The target was a Bet v I/major latex protein domain-containing protein from the mallow family, Malvaceae; the sequence used may represent a single domain.

Target sequence: MGVFTYESEIVTAIPPAKMFKACILDGDTLIPKIVPQVFKSVEYLEGNGEPGSIRKVTFAQGNQFNYMKQKVEALDTEKFEYIYSVIEGDPLMNMLDKITYEMKLEDSPGGGSICKTSSKYYTIGDIELKEEAIKPGKEKASGVLFKSIEAYLVANPNAY

Starting nanobody (VHH): QVQLQESGGGLVQPGGSLRLSCAASGFNFSAHVMNWVRQAPGEGREWVSSISWYRDRKYYADSVKGRFTIARDNVKNTLYLLMDSLKSDDTAVYYCARSKGFRPRKESTFDSWGQGTQVTVSS

Backbone model:
Amino acid sequence: MGVFTYESEIVTAIPPAKMFKACILDGDTLIPKIVPQVFKSVEYLEGNGEPGSIRKVTFAQGNQFNYMKQKVEALDTEKFEYIYSVIEGDPLMNMLDKITYEMKLEDSPGGGSICKTSSKYYTIGDIELKEEAIKPGKEKASGVLFKSIEAYLVANPNAY
Amino acid sequence: QVQLQESGGGLVQPGGSLRLSCAASGFNFSAHVMNWVRQAPGEGREWVSSISWYRDRKYYADSVKGRFTIARDNVKNTLYLLMDSLKSDDTAVYYCARSKGFRPRKESTFDSWGQGTQVTVSS
Repeated sequence: MGVFTYESEIVTAIPPAKMFKACILDGDTLIPKIVPQVFKSVEYLEGNGEPGSIRKVTFAQGNQFNYMKQKVEALDTEKFEYIYSVIEGDPLMNMLDKITYEMKLEDSPGGGSICKTSSKYYTIGDIELKEEAIKPGKEKASGVLFKSIEAYLVANPNAY
Repeated sequence: QVQLQESGGGLVQPGGSLRLSCAASGFNFSAHVMNWVRQAPGEGREWVSSISWYRDRKYYADSVKGRFTIARDNVKNTLYLLMDSLKSDDTAVYYCARSKGFRPRKESTFDSWGQGTQVTVSS
């Protein structure tokens, strides 16, 4: 079993508390609304967003993937930390046991937020996973999501 | 560390009104779903109302809908329950409770509770 780790960082004009509320606490409602070309729906199958909750993400028609299931591993509203895993579905490509995402939102010197993401890809057995097969897709998806949320919050300053 | 303290209960005649308050401290109040739950003498706890962390989503038990209003002030870290048209069946200890989850639902579990405030509606 191998573990591949990738890290990324996006700066936004939105303070961490508001970004955390939009992206993480309301993400199941907001994200399909503002990025409908990628995400069709998010539905909680178990729990209400707390650690241990299970949710099903359905991708929009025409995408590479059809669905995934995610588990909320940890959530800290004080430190703006969030950990969740993809535990089932197309993004695992029959090559991964899981993908774990760890997010942390920090104050930016300019008054917005630094959105840090760490992702870990846990391979099945000795399957060799090439970095270039993962990194470009992940980097695009992360950047589009945070910037789409930023644009929404700029246009809706009273939200959250 | 989480602290919830209710106030505003008391004795009131049927048809009267009361406003309950719950002062919150020790956590990021504005990020959590908050609830009122009541317990009548000799009965189990009954969910009354929930308010999302973004104040535009409010939920009520059928028994209080149209009579009670939940509200919050995220600057003062205070949860409110405005109770109008009170009935003797509303007599109970009212508790402020924090949800574990971030979606308001009747089946939500709670991870923090206040000590309660007594509401008595005498007929």

The site on the target combined helical residues such as Lys21, Leu25 and Asp28, strand residues including Tyr44 and Leu75, and loops carrying Asn48 to Glu50, Thr77, Glu78 and Tyr160. All structures and binding outcomes were computed, not measured.

Numbering runs sequentially along each chain, and residues belong to the nanobody unless assigned to the target. Each mutant was built on and compared with the incumbent, the best design so far, and its substitutions were carried forward only if it ranked better.

## Mutant 1

The first mutant, p.Lys100Glu + p.Gly101Asp, greatly diminished predicted binding. In CDR3, Lys100 had rested against target Glu50, which Gly101 grazed. No reliable pose emerged, perhaps because two new carboxylates repelled that acidic side chain.

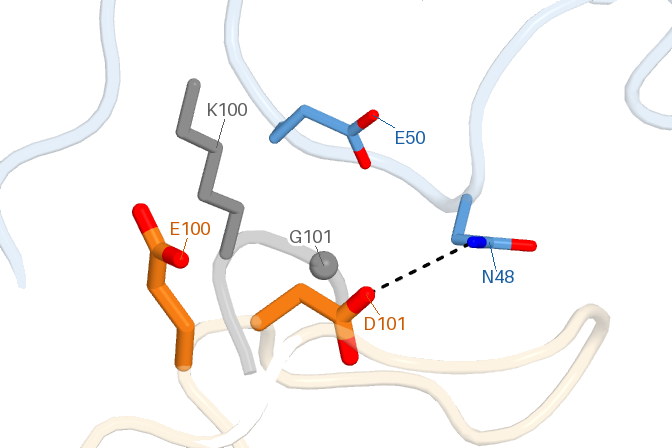
Substitutions p.Lys100Glu + p.Gly101Asp near target Asn48 and Glu50, with old side chains gray, new ones orange and target residues blue. Throughout, dashed lines are the polar contacts of just the one model drawn; the description keeps to bonds found in a majority of the models.

## Mutant 2

Modelling estimated that p.Phe27Met + p.Asn28Gly + p.Phe102Thr sharply weakened binding. Asn28 had hydrogen-bonded to target Thr77 and Glu78, while Phe102 lay against target Leu25, Glu50, Leu75 and Thr77. Shrinking both might explain why the pose became uncertain, but no substitution was isolated.

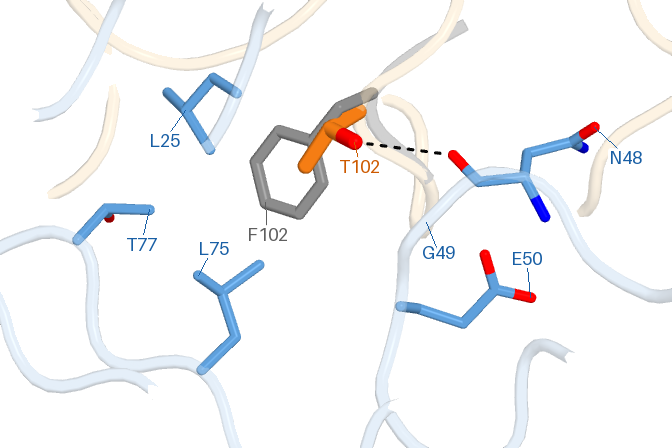
Substitution p.Phe102Thr among target Leu25, Leu75 and Thr77.

## Mutant 3

The mutant p.His32Trp + p.Arg57Leu was classified as strongly reducing predicted affinity. His32 had hydrogen-bonded to target Thr77, whereas Arg57 only brushed target Thr29. The bulky indole may have fitted poorly, though no dependable complex was available to show it.

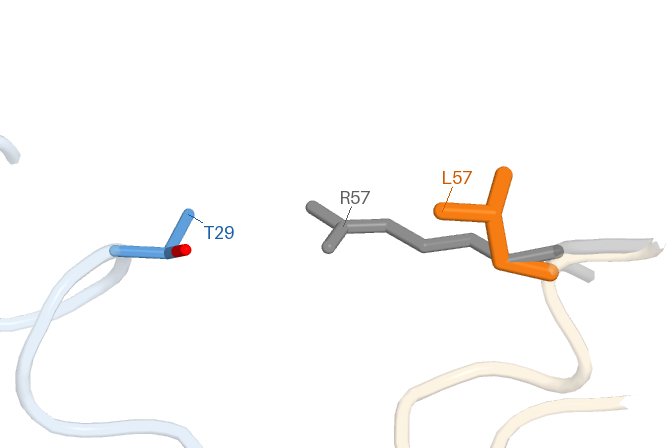
Substitution p.Arg57Leu near target Thr29, laid onto the earlier pose.

## Mutant 4

The p.Gly101Asp variant was expected to bind far less tightly than the incumbent. Glycine had scarcely met target Asn48 and Glu50, yet this substitution alone left the pose unresolved. The loop may need glycine's small size or unusual backbone freedom.

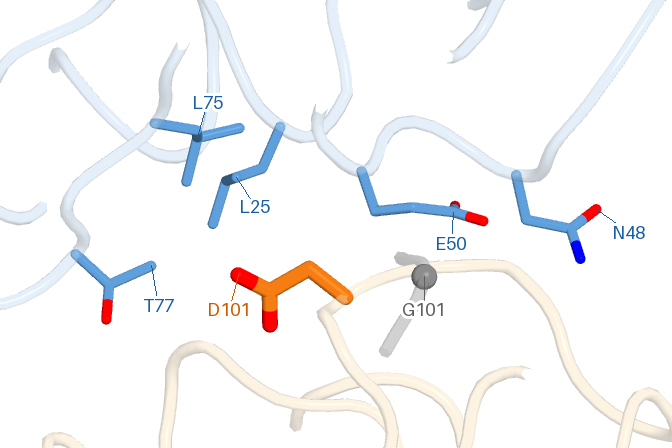
Substitution p.Gly101Asp near target Asn48 and Glu50, superimposed on the earlier pose.

## Mutant 5

For p.Ala31Gly, the computed call was much worse. The alanine methyl had sat against target Thr77, and without it the nanobody could not be placed confidently. Glycine probably sacrificed that packing and may also have loosened CDR1.

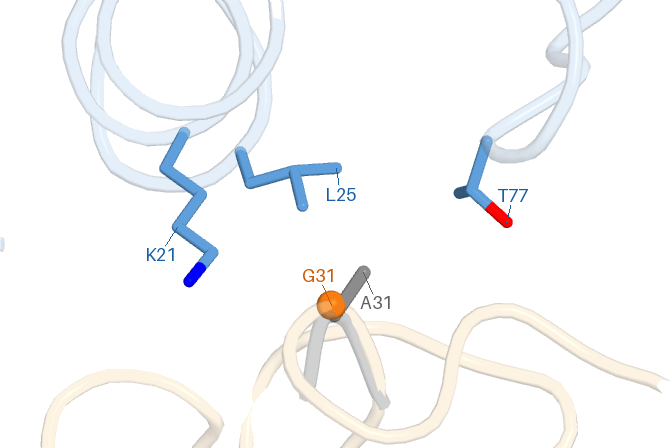
Substitution p.Ala31Gly with target Lys21, Leu25 and Thr77.

## Mutant 6

Next came p.Asn28Tyr + p.Phe102Tyr + p.Arg103Asn, which severely diminished modelled binding. Arg103 had formed a salt bridge with target Asp28 and, like Phe102, a backbone hydrogen bond with target Asn48. With Asn28 also replaced and no trustworthy pose, the loss could not be apportioned.

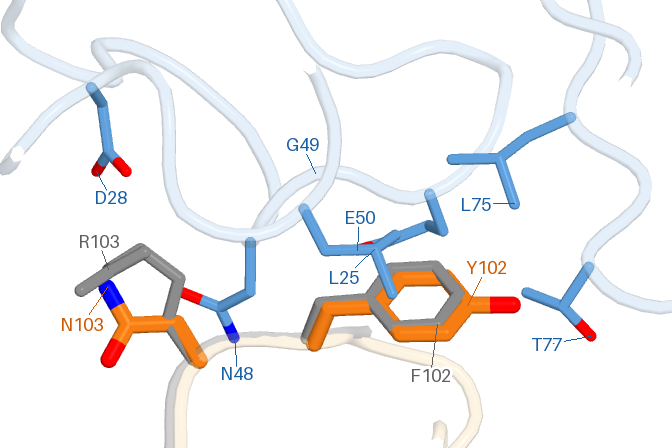
Substitutions p.Phe102Tyr + p.Arg103Asn with target Leu25, Asp28 and Asn48.

## Mutant 7

The model estimated that p.Ser30Asp boosted binding. Serine's hydrogen bond to target Lys21 became a salt bridge, suggesting that the positive lysine favored a charged partner. Nearby, Asn28 gained a hydrogen bond and packing with target Glu78, and His32 settled against target Thr77. This mutant became the incumbent.

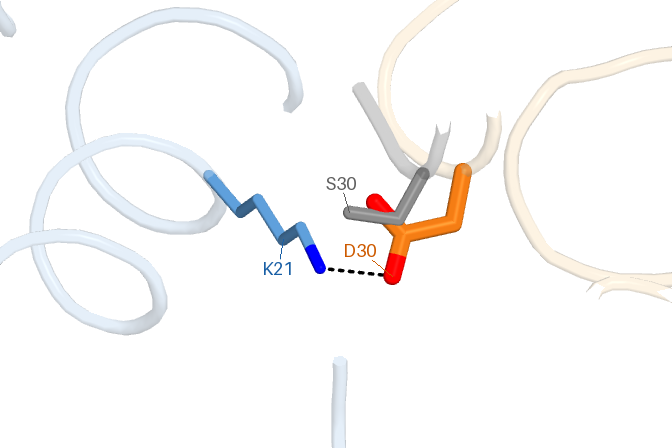
Substitution p.Ser30Asp beside target Lys21.

## Mutant 8

For p.Phe102Ile + p.Arg105Gly + p.Glu107Asn, the predicted classification was affinity-enhancing. Ile102 kept hydrophobic contact with target Leu25 and the backbone bond to target Asn48, while trading target Leu75 and Thr77 for Gly49. Gly105 gave up arginine's contacts with target Asn48, Asn107 remained peripheral, and Arg103 lost its salt bridge. These contacts did not explain the gain, but all three substitutions were carried forward.

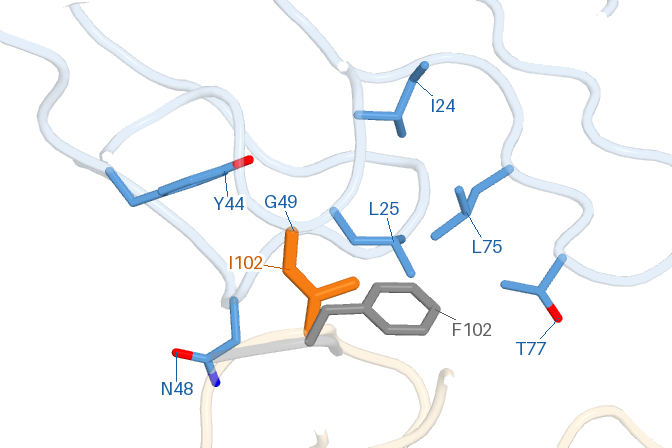
Substitution p.Phe102Ile among target Leu25, Asn48 and Gly49.

## Mutant 9

The p.Phe27Arg variant was predicted to bind less tightly than the incumbent. Phenylalanine had only skimmed target Glu78, and arginine found no lasting partner. Although Lys106 gained a hydrogen bond to target Asn48, Asn28 lost its hydrogen bonds to target Glu78 and Ala31 left target Thr77. Phe27 may therefore support the shape of CDR1.

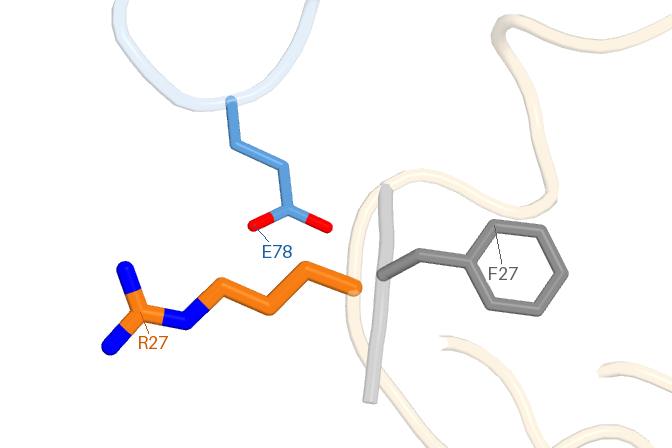
Substitution p.Phe27Arg near target Glu78.

## Mutant 10

The prediction for p.Gly101Gln + p.Arg103Asn was far worse. Gln101 added packing against target Asn48 and Glu50, but Asn103 lost arginine's packing against target Tyr44 and Asn48, and a different hydrogen bond replaced the backbone pairing. Either substitution could have disturbed the loop's fit.

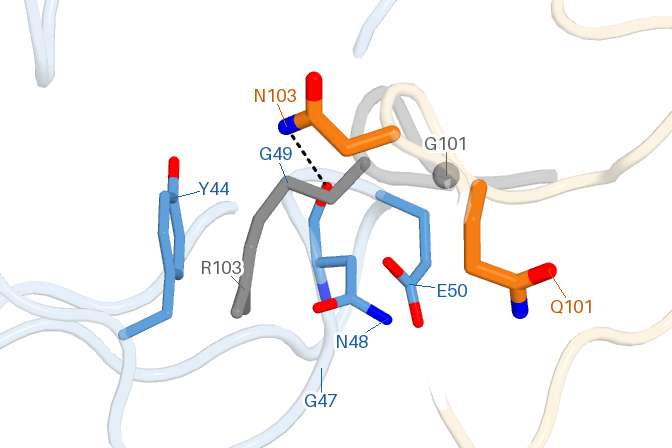
Substitutions p.Gly101Gln + p.Arg103Asn with target Tyr44, Asn48 and Glu50.

## Mutant 11

When p.Phe27Leu + p.Asn28Gln + p.Arg55Asn was examined, predicted binding was diminished. Asn55 removed a positive charge near target Lys33 and hydrogen-bonded to target Asp26, but the longer Gln28 lost asparagine's hydrogen bonds. The pose shifted, breaking the Asp30 salt bridge and the His32 bond to target Thr77. These CDR1 losses probably outweighed the CDR2 gains.

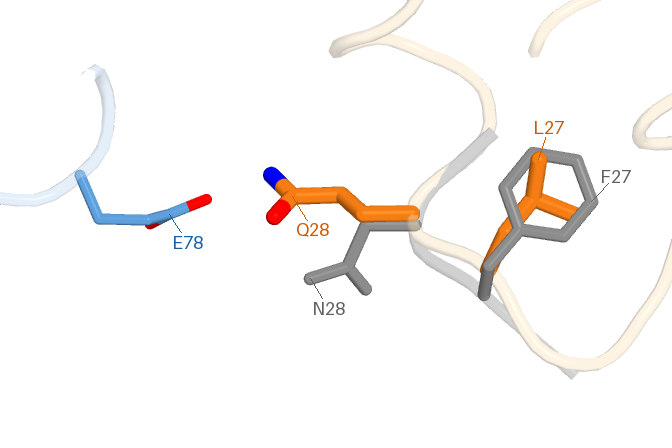
Substitutions p.Phe27Leu + p.Asn28Gln near target Glu78, with the old binder laid onto the new pose.

## Mutant 12

Modelling suggested that p.His32Asn + p.Tyr54Asn + p.Arg103Lys left binding about the same. Asn32 preserved the hydrogen bond to target Thr77, while Asn54 lost contact with target Tyr160. Lys103 retained arginine's contacts and formed a salt bridge with target Asp28. Similar chemistry at positions 32 and 103 plausibly explained the tolerance.

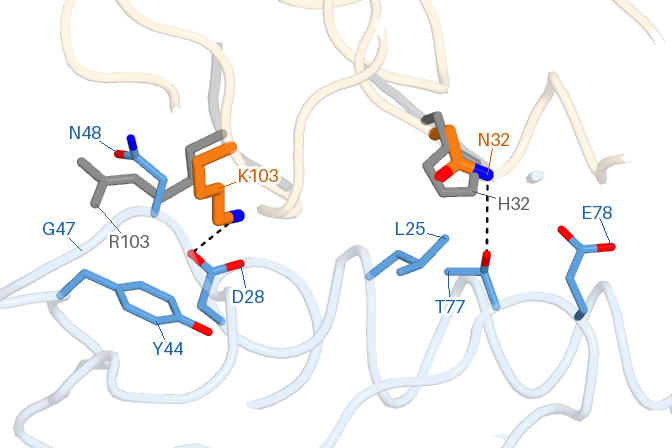
Substitutions p.His32Asn + p.Arg103Lys with target Asp28, Tyr44 and Thr77.

## Mutant 13

The mutant p.Asp30Tyr + p.Arg103Thr was classed as greatly reducing computed affinity. It removed both the charge paired with target Lys21 and the long side chain lying against target Tyr44 and Asn48. Either loss might account for the absence of a convincing pose.

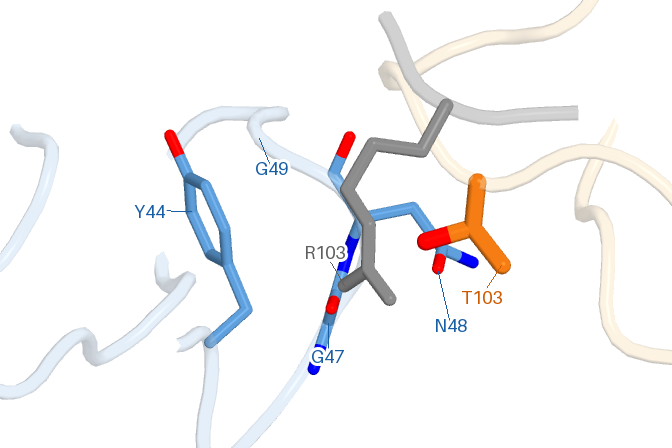
Substitution p.Arg103Thr near target Tyr44 and Asn48, overlaid on the earlier pose.

## Mutant 14

The p.Arg55Lys + p.Gly101Pro variant was expected to bind much more weakly than the incumbent. Lysine conserved the charge that had sat near target Lys33, whereas proline constrained a backbone that had bordered target Asn48 to Glu50. Proline seemed the likelier cause, although the complex was too uncertain to interpret.

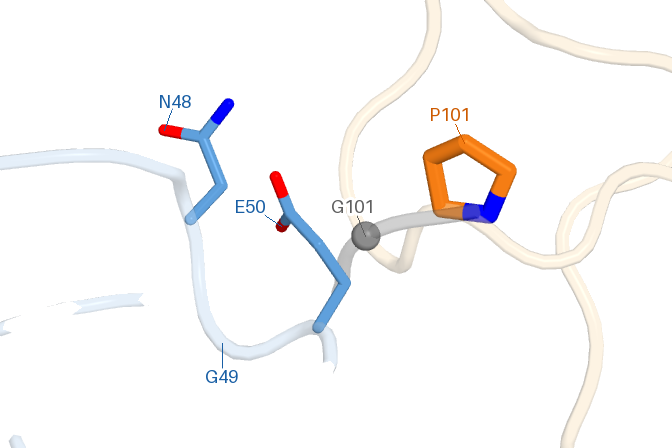
Substitution p.Gly101Pro beside target Asn48, Gly49 and Glu50.

## Mutant 15

For p.Asp30Ser + p.Gly101Ala + p.Arg103Asn, the modelled verdict was far worse. Serine undid the favorable charge pairing with target Lys21, while two residues beside target Asn48 changed. No credible pose remained, and alanine's own effect could not be separated.

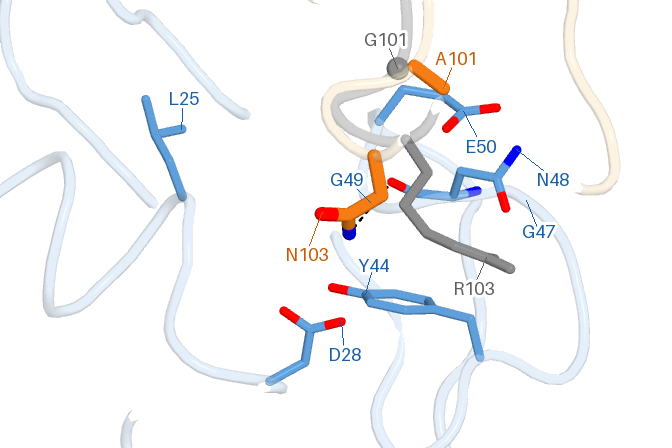
Substitutions p.Gly101Ala + p.Arg103Asn with target Tyr44, Asn48 and Glu50.

## Mutant 16

Here p.Tyr54Asn was examined alone, and predicted binding was essentially unaffected. The ring's contact with target Tyr160 disappeared, as did the close approach of Arg55 to target Lys33. Either the packing mattered little or reduced repulsion offset its loss.

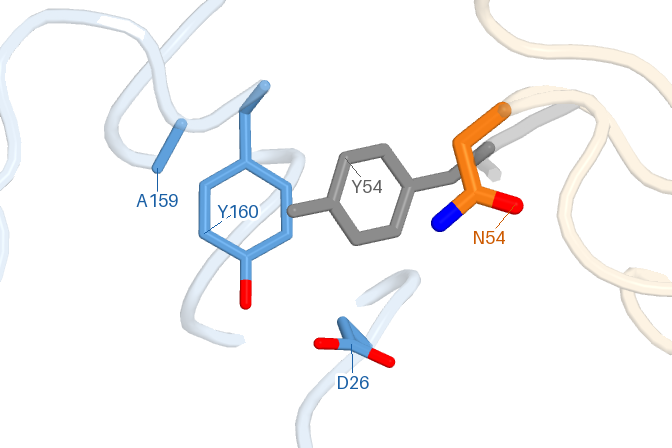
Substitution p.Tyr54Asn near target Asp26, Ala159 and Tyr160.

## Mutant 17

The model estimated that p.Arg57Lys + p.Ser108Leu strengthened binding. Before and after, position 57 made no persistent target contact and position 108 merely grazed target Asn48. Lys106 gained a backbone hydrogen bond to that asparagine, so the benefit may have been indirect. Both substitutions entered the incumbent, with neither individually credited.

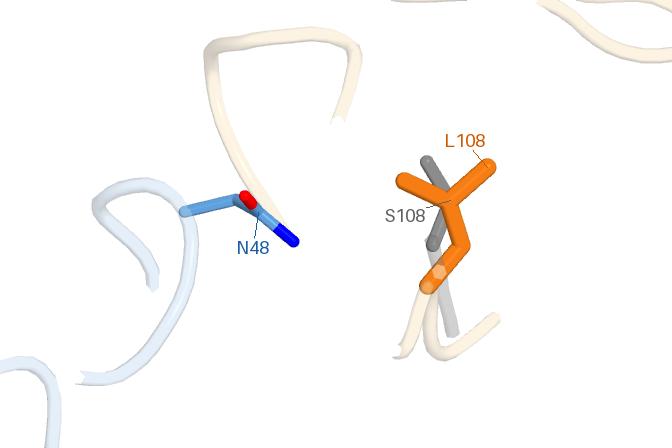
Substitution p.Ser108Leu near target Asn48.

## Mutant 18

For p.Ala31Leu + p.Tyr54Asn + p.Thr109Lys, the predicted classification was roughly affinity-neutral. Leu31 reached target Lys21 and Leu25 as well as Thr77, Lys109 formed a salt bridge with target Glu50, and Asn54 lost touch with target Tyr160. The added contacts brought no evident net benefit, so the incumbent stayed.

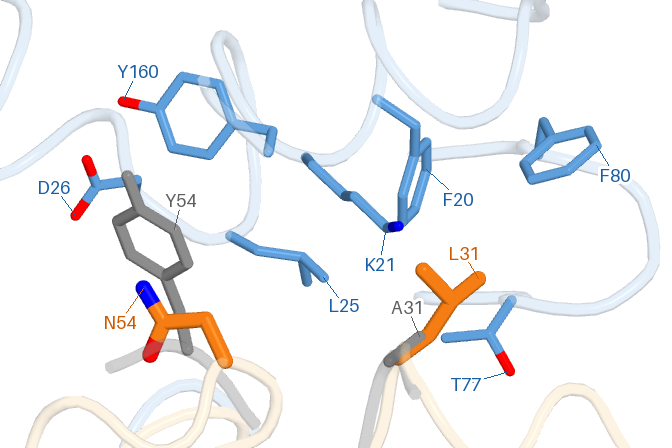
Substitutions p.Ala31Leu + p.Tyr54Asn with target Lys21, Leu25, Thr77 and Tyr160.

## The resulting design

Mutant 17 was the overall best, predicted to bind far better than the start. It carried p.Ser30Asp + p.Arg57Lys + p.Phe102Ile + p.Arg105Gly + p.Glu107Asn + p.Ser108Leu, and its final model again showed the salt bridge between Arg103 and target Asp28.

Final sequence: QVQLQESGGGLVQPGGSLRLSCAASGFNFDAHVMNWVRQAPGEGREWVSSISWYRDKKYYADSVKGRFTIARDNVKNTLYLLMDSLKSDDTAVYYCARSKGIRPGKNLTFDSWGQGTQVTVSS

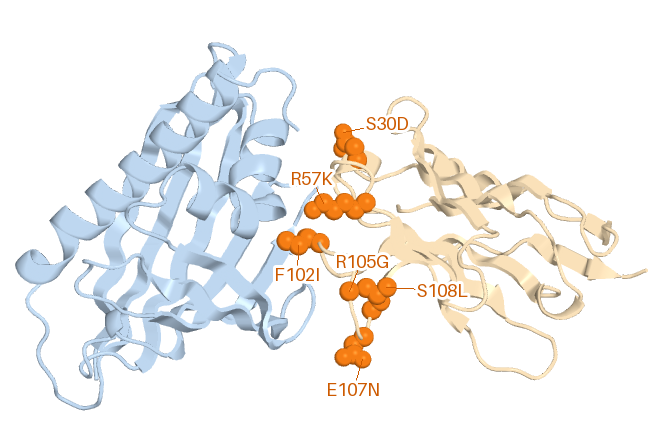
The final complex, with the target pale blue, the binder pale orange and side chains differing from the start as orange spheres.

In CDR1, the predictions favored an acidic residue at position 30 facing target Lys21, Asn28 bonding to target Thr77 and Glu78, and both a nonpolar side chain at 31 and a compact hydrogen-bonding one at 32 against target Thr77. In CDR2, Tyr54 was replaceable, while Trp53 lay across target Lys21, Leu25, Asp26 and Tyr160 but was never varied.

In CDR3, they favored Gly101, a hydrophobic residue at 102 against target Leu25, and a long, positive side chain at 103 near target Tyr44 and Asp28, with the backbones of 102 and 103 bonded to target Asn48. They argued directly against arginine at 27, glycine at 31 and aspartate at 101. On the weaker evidence of combined substitutions, they also discouraged replacing Asn28, putting other residues at 101, or shortening 103 to a neutral side chain.